# Nanobody variants against a Streptomyces TetR family protein

Target sequence: MSTFRSPPSGRDARIRELLRRHVEPLVPAERVELTVDLLRVLANGLVLTAVEHHDAWPPERQLAVLDEALAAYGL

Starting nanobody: QVQLQESGGGLVQPGGSLRLSCAASGFTGSILFMYWVRQAPEKGLEWVSTIHEYGGNIYYKDSVKGRFTVSRDNAKNTLYLQMNSLKPEDAAQYYCAALAFLDGDIRVYRGQGTQVTVSS

The target was a TetR family transcriptional regulator C-terminal domain-containing protein from Streptomyces. The site was mostly helical and rich in leucine, with charged groups at R11, R40 and D67. The nanobody's CDR1 and CDR2 lay along target residues L63 to L75, CDR3 reached across L18 to H22 and L39 to L46, and the framework met P25 and L26.

All structures and binding outcomes here came from a model, and none was measured. Numbering is sequential along each chain, with no antibody scheme applied, and every change was in the binder.

## Round 1: G to I at position 104

With G to I at position 104, the binder was predicted to hold the target less firmly, so the start remained the running best. The glycine had grazed target A43 and V47, whereas the variant could not be placed reliably. There may be little room for a branched side chain here.

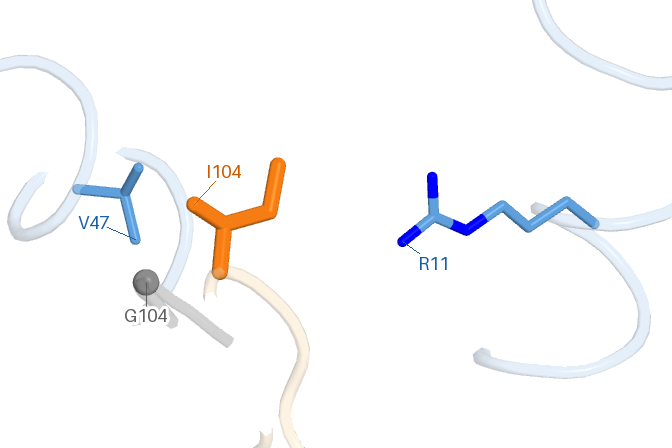
G to I at position 104, with the old residue in gray, the new side chain in orange and target R11 and V47 in blue. Here and below, any dashes link polar atoms that lie close in one sampled model; the text follows the consensus of the predictions, so the two can differ.

## Round 2: F to S at position 33, G to S at position 55

Carrying serine at both 33 and 55, the binder was greatly improved in predicted binding and became the running best. F33 had rested against target L26, L70 and L75, while S33 only brushed L70. G55 had scarcely reached target D67, but S55 hydrogen-bonded to it through backbone and side chain, as binder H52 lost its own bond there.

Binder Y35 also settled against target H22 and L75. The new bonds, a closer fit without the bulky ring, or both could explain the gain.

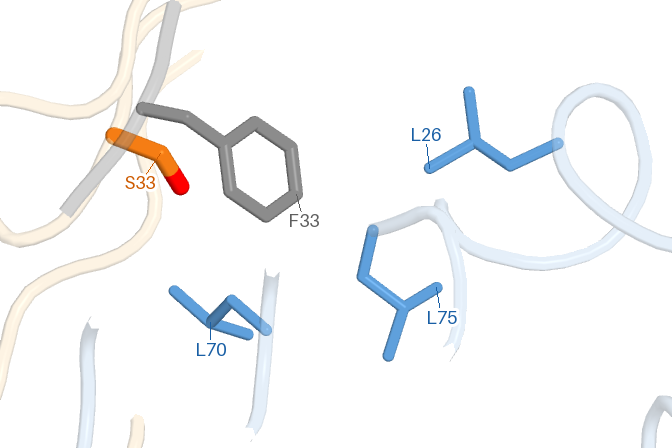
F to S at position 33, with target L26, L70 and L75.

## Round 3: Y to M at position 35, Y to N at position 54

The model said that methionine at 35 with asparagine at 54 greatly weakened the interface, and both were dropped. Y35 had covered target H22, L26 and L75, and Y54 had lain along target E60, L63, A64 and D67. The variant had no dependable placement, so blaming the lost aromatic surface is only an inference.

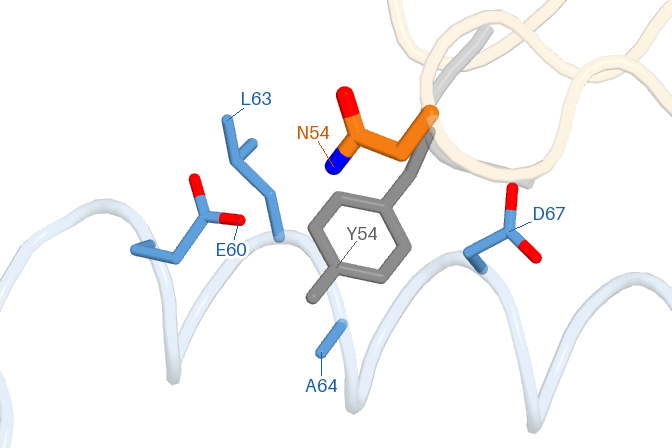
Y to N at position 54, laid onto the earlier design's pose, with target E60, L63, A64 and D67.

## Round 4: A to T at position 97, F to I at position 101

Relative to the running best, threonine at 97 with isoleucine at 101 made the predicted interaction neither clearly stronger nor weaker, and neither was kept. Position 97 skimmed target H22 either way. I101 retained the phenylalanine's contacts with target A43 and L66 but lost L46 and V47, a loss the pair apparently tolerated.

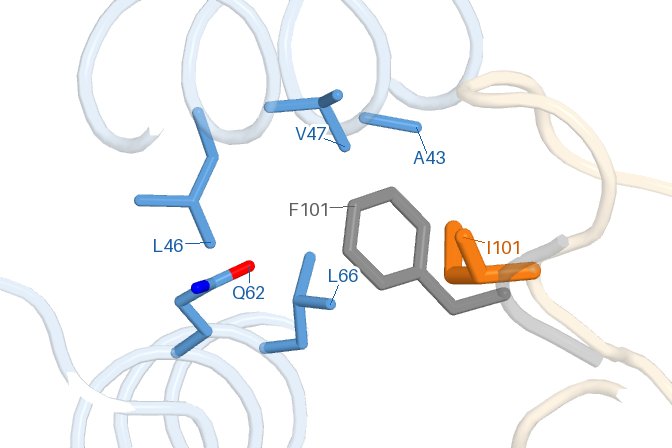
F to I at position 101, with target A43, L46, V47 and L66.

## Round 5: H to Y at position 52, I to F at position 106

With tyrosine at 52 and phenylalanine at 106, the binder was predicted to hold the target about as firmly, and the running best stood. Y52 preserved the histidine's hydrogen bond to the target L75 backbone. F106 added target L42 and L66 to the isoleucine's L39 and A43. Binder F101 and V108 lost contact with target V47 and L19, respectively, perhaps offsetting this.

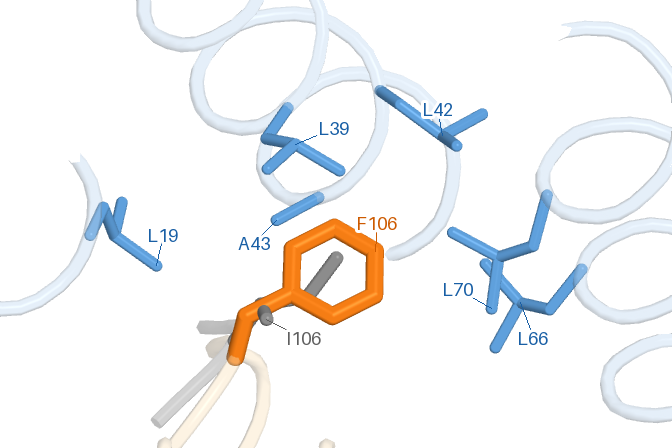
I to F at position 106, with target L39, L42, A43 and L66.

## Round 6: Y to D at position 59, V to I at position 108

Carrying aspartate at 59 and isoleucine at 108, the binder was severely impaired in predicted binding and was set aside. Position 59 lost its faint contact with target A71, and position 108 kept target L19 and H22 but lost L18. The side-chain bond from binder S55 to target D67 also disappeared. Either change could have been responsible.

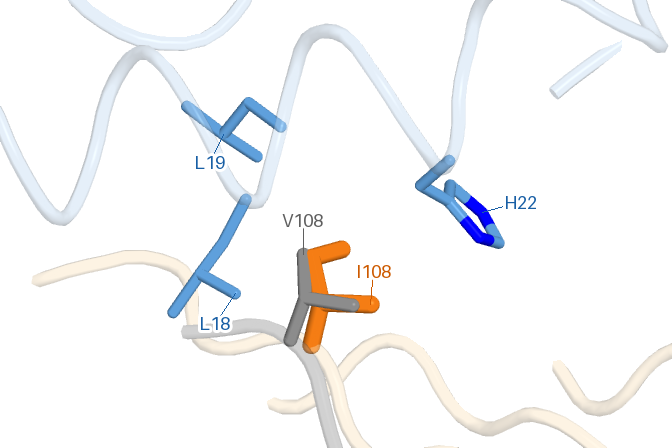
V to I at position 108, with target L18, L19 and H22.

## Round 7: H to S at position 52, D to Q at position 105

In the model, serine at 52 with glutamine at 105 weakened the interface sharply, and neither went forward. H52 had touched target L70 and A71 and bonded to the L75 backbone, while D105 had formed a salt bridge with target R40. Neutral glutamine cannot supply that charge pairing, though the variant's position was too uncertain to read new contacts.

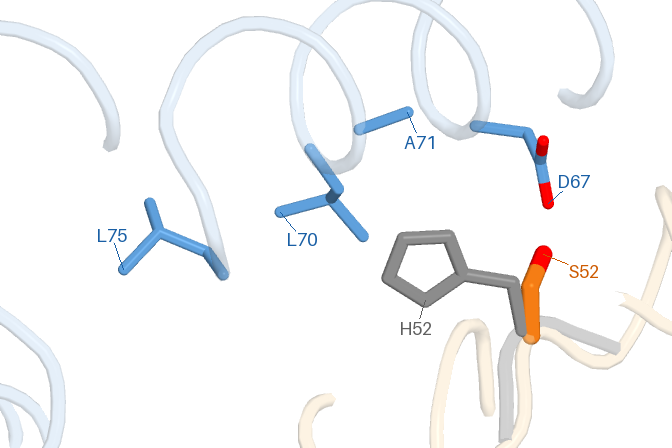
H to S at position 52, laid onto the earlier design's pose, with target D67, L70, A71 and L75.

## Round 8: Y to W at position 35, G to V at position 104

Relative to the running best, tryptophan at 35 with valine at 104 made the predicted interaction much weaker, and the pair was discarded. Y35 had sat against target H22, L26 and L75, and G104 beside target A43, N44 and V47. No trustworthy arrangement emerged, but crowding at either position is plausible.

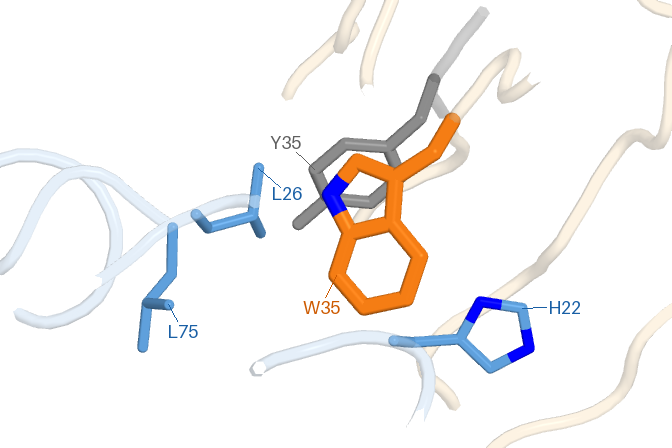
Y to W at position 35, with target H22, L26 and L75.

## Round 9: R to E at position 107

With R to E at position 107, the binder was expected to hold the target about as firmly, so arginine stayed. The glutamate turned a like-charge approach to target R11 into a salt bridge, and binder G104 gained a backbone bond with target N44. Charged groups must shed water to pair, which may be why the bridge brought no clear benefit.

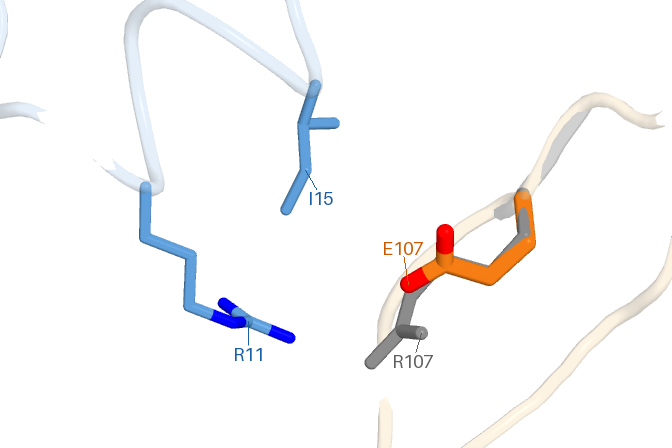
R to E at position 107, with target R11 and I15.

## Round 10: H to P at position 52

Carrying H to P at position 52, the binder fell far behind the running best in predicted binding, with no reliable placement. Proline has no side-chain donor to replace the histidine's bond to the target L75 backbone, and its rigid ring may also have distorted CDR2.

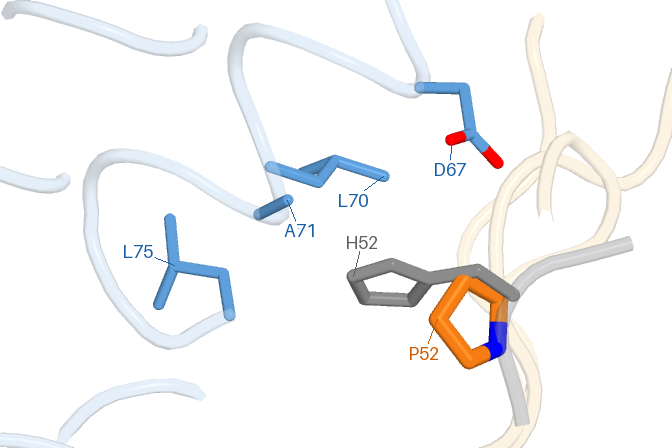
H to P at position 52, laid onto the earlier design's pose, with target D67, L70, A71 and L75.

## Round 11: H to S at position 52

The model said that H to S at position 52, on its own, greatly weakened the interface, so histidine remained. S52 hydrogen-bonded to target D67 but gave up L70, A71 and L75, and binder S55 lost its bonds to D67. A small polar group seemed a poor substitute for the ring, and this alone could account for round 7.

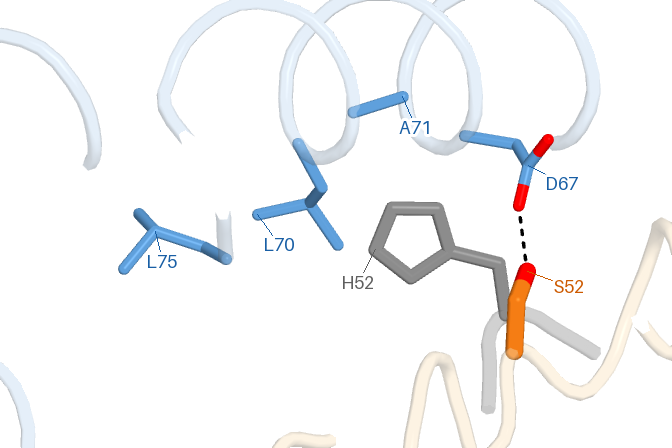
H to S at position 52, with target D67, L70, A71 and L75.

## Round 12: L to Y at position 99, G to V at position 104

Against the running best, tyrosine at 99 with valine at 104 made the computed interaction much weaker, and both were dropped. L99 had leaned on target H22, and G104 had skirted target A43, N44 and V47. The new contacts could not be established, as in rounds 1 and 8. That cast suspicion on replacing the glycine, without clearing Y99.

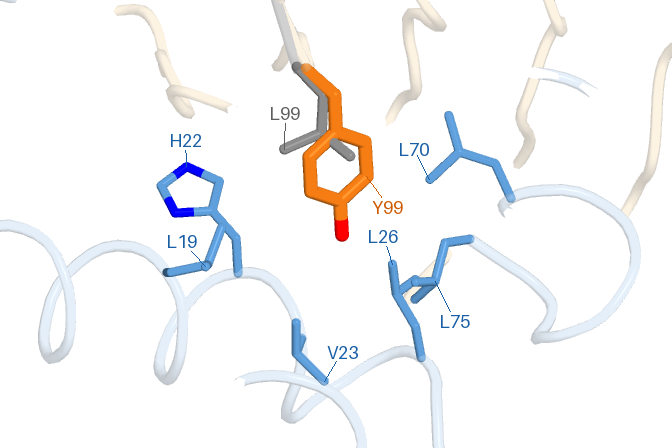
L to Y at position 99, with target L19, H22, L26 and L70.

## Round 13: Y to F at position 54, F to W at position 101

With phenylalanine at 54 and tryptophan at 101, the binder was predicted to hold the target more firmly and became the running best. W101 kept target A43, L46, V47 and L66, added L63 and hydrogen-bonded to Q62. An indole offers both a broader face and an NH donor, which would suit this patch.

F54 stayed against target L63 and D67 but lost the tyrosine's hydrogen bonds to E60 and D67, and binder S55 also lost its bonds to D67. The contacts pointed toward the tryptophan, but its effect was not isolated.

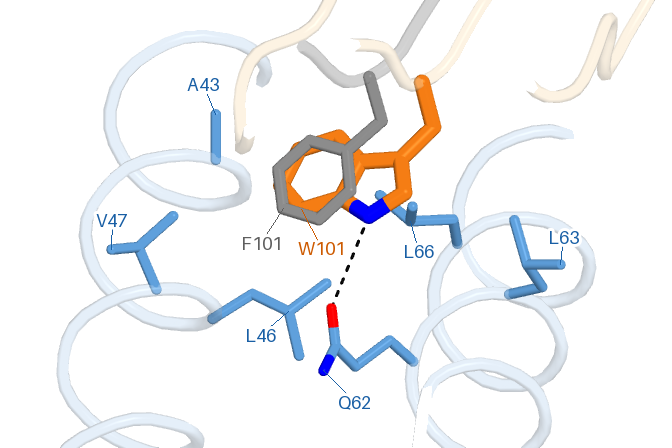
F to W at position 101, with target A43, L46, V47, Q62, L63 and L66.

## Round 14: R to L at position 107

Carrying R to L at position 107, the binder was improved in predicted binding and took over as the running best. The arginine had by then no steady partner, whereas leucine lay against target I15. Binder D105 gained a salt bridge with target R11, and binder S55 bonded to target D67 again. Leucine probably helped by burying nonpolar surface and removing a positive charge near R11.

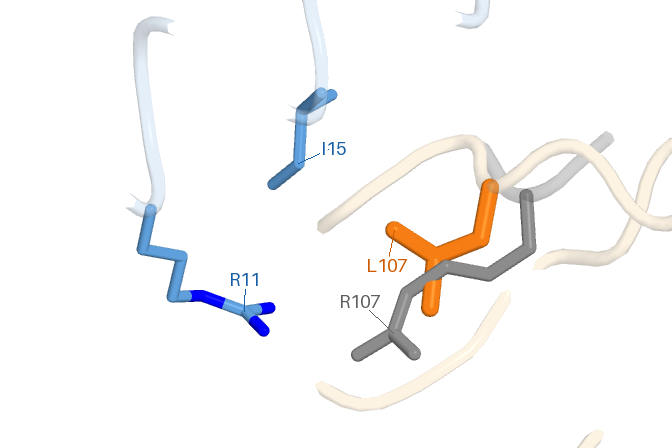
R to L at position 107, with target R11 and I15.

## Round 15: S to N at position 55, L to Y at position 107

According to the model, asparagine at 55 with tyrosine at 107 greatly weakened the interface, and neither was kept. Position 55 lost its hydrogen bonds to target D67, and position 107 lost target I15. Neither larger side chain found a steady partner, so either could have contributed.

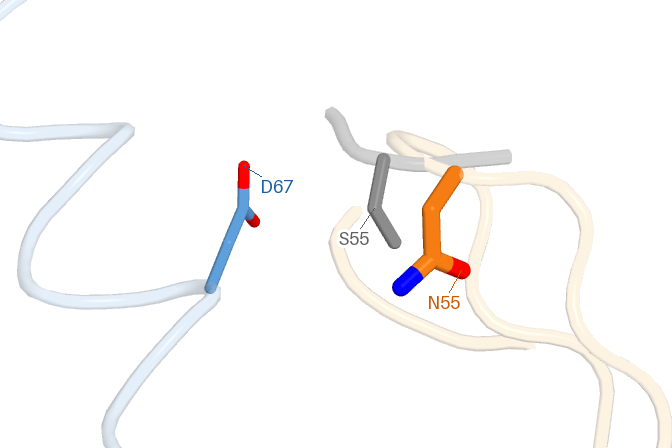
S to N at position 55, with target D67.

## Round 16: H to Y at position 52, F to Y at position 54

Relative to the running best, tyrosine at both 52 and 54 made the predicted interaction weaker, and the pair was not retained. Y52 preserved the histidine's contacts, and Y54 added target E60 and a bond from its own backbone to target D67. These local contacts did not explain the decline, although binder Y35 slipped off target L26 and L75.

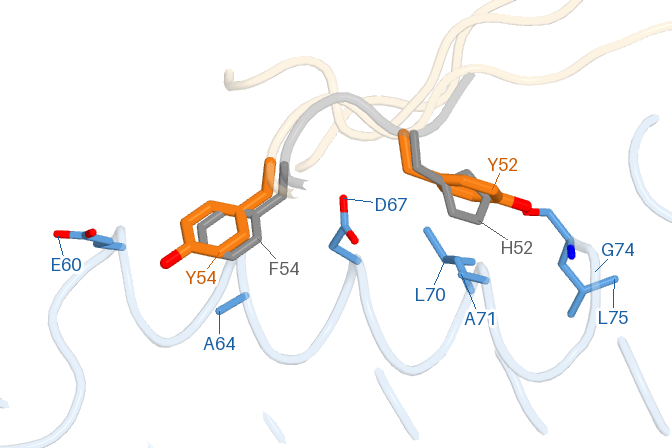
H to Y at position 52 and F to Y at position 54, with target E60, A64, D67, L70, A71 and L75.

## Round 17: H to Y at position 52, W to F at position 101

With tyrosine at 52 and phenylalanine at 101, the binder was predicted to hold the target less firmly, and the running best stood. Y52 matched the histidine's contacts, but F101 lost target L46 and L63 and the bond to Q62. That fitted a preference for tryptophan, though Y52 may have shared the cost, since binder Y35 again left target L26.

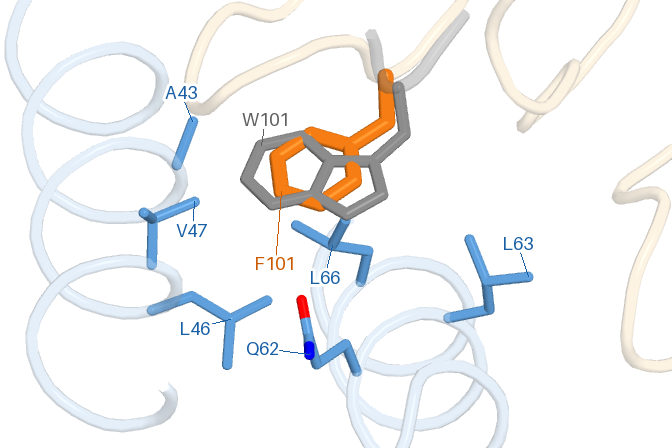
W to F at position 101, with target A43, L46, V47, Q62, L63 and L66.

## The overall best design

The round 14 design ranked highest, far above the start in predicted binding, and its interface was modelled with confidence. It carried F to S at position 33, Y to F at position 54, G to S at position 55, F to W at position 101 and R to L at position 107.

Final nanobody: QVQLQESGGGLVQPGGSLRLSCAASGFTGSILSMYWVRQAPEKGLEWVSTIHEFSGNIYYKDSVKGRFTVSRDNAKNTLYLQMNSLKPEDAAQYYCAALAWLDGDILVYRGQGTQVTVSS

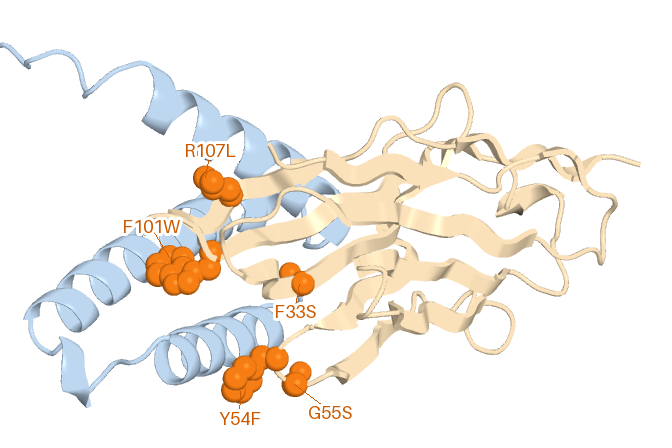
The whole final complex, with the target pale blue, the binder pale orange and side chains that differ from the start as orange spheres.

## What this target wants from a binder

The predictions favored broad hydrophobic coverage with well-placed polar groups. In CDR3, that meant tryptophan at 101 reaching target L46, L63 and Q62, leucine at 107 against target I15, and glycine at 104. Binder D105 paired with target R11 and R40, while binder L99, I106 and V108 supplied further nonpolar contact.

In CDR2, they favored histidine at 52 for target L70, A71 and the L75 backbone, an aromatic ring at 54 along target L63 to D67, and serine at 55 beside D67. In CDR1, they favored serine at 33 with tyrosine at 35 over target H22, L26 and L75. Several of these preferences rested on paired changes.

The clearest things to avoid were serine or proline at 52 and branched side chains at 104. Tyrosine at 52 never appeared in an improved variant, and an extra salt bridge from 107 did not by itself strengthen predicted binding.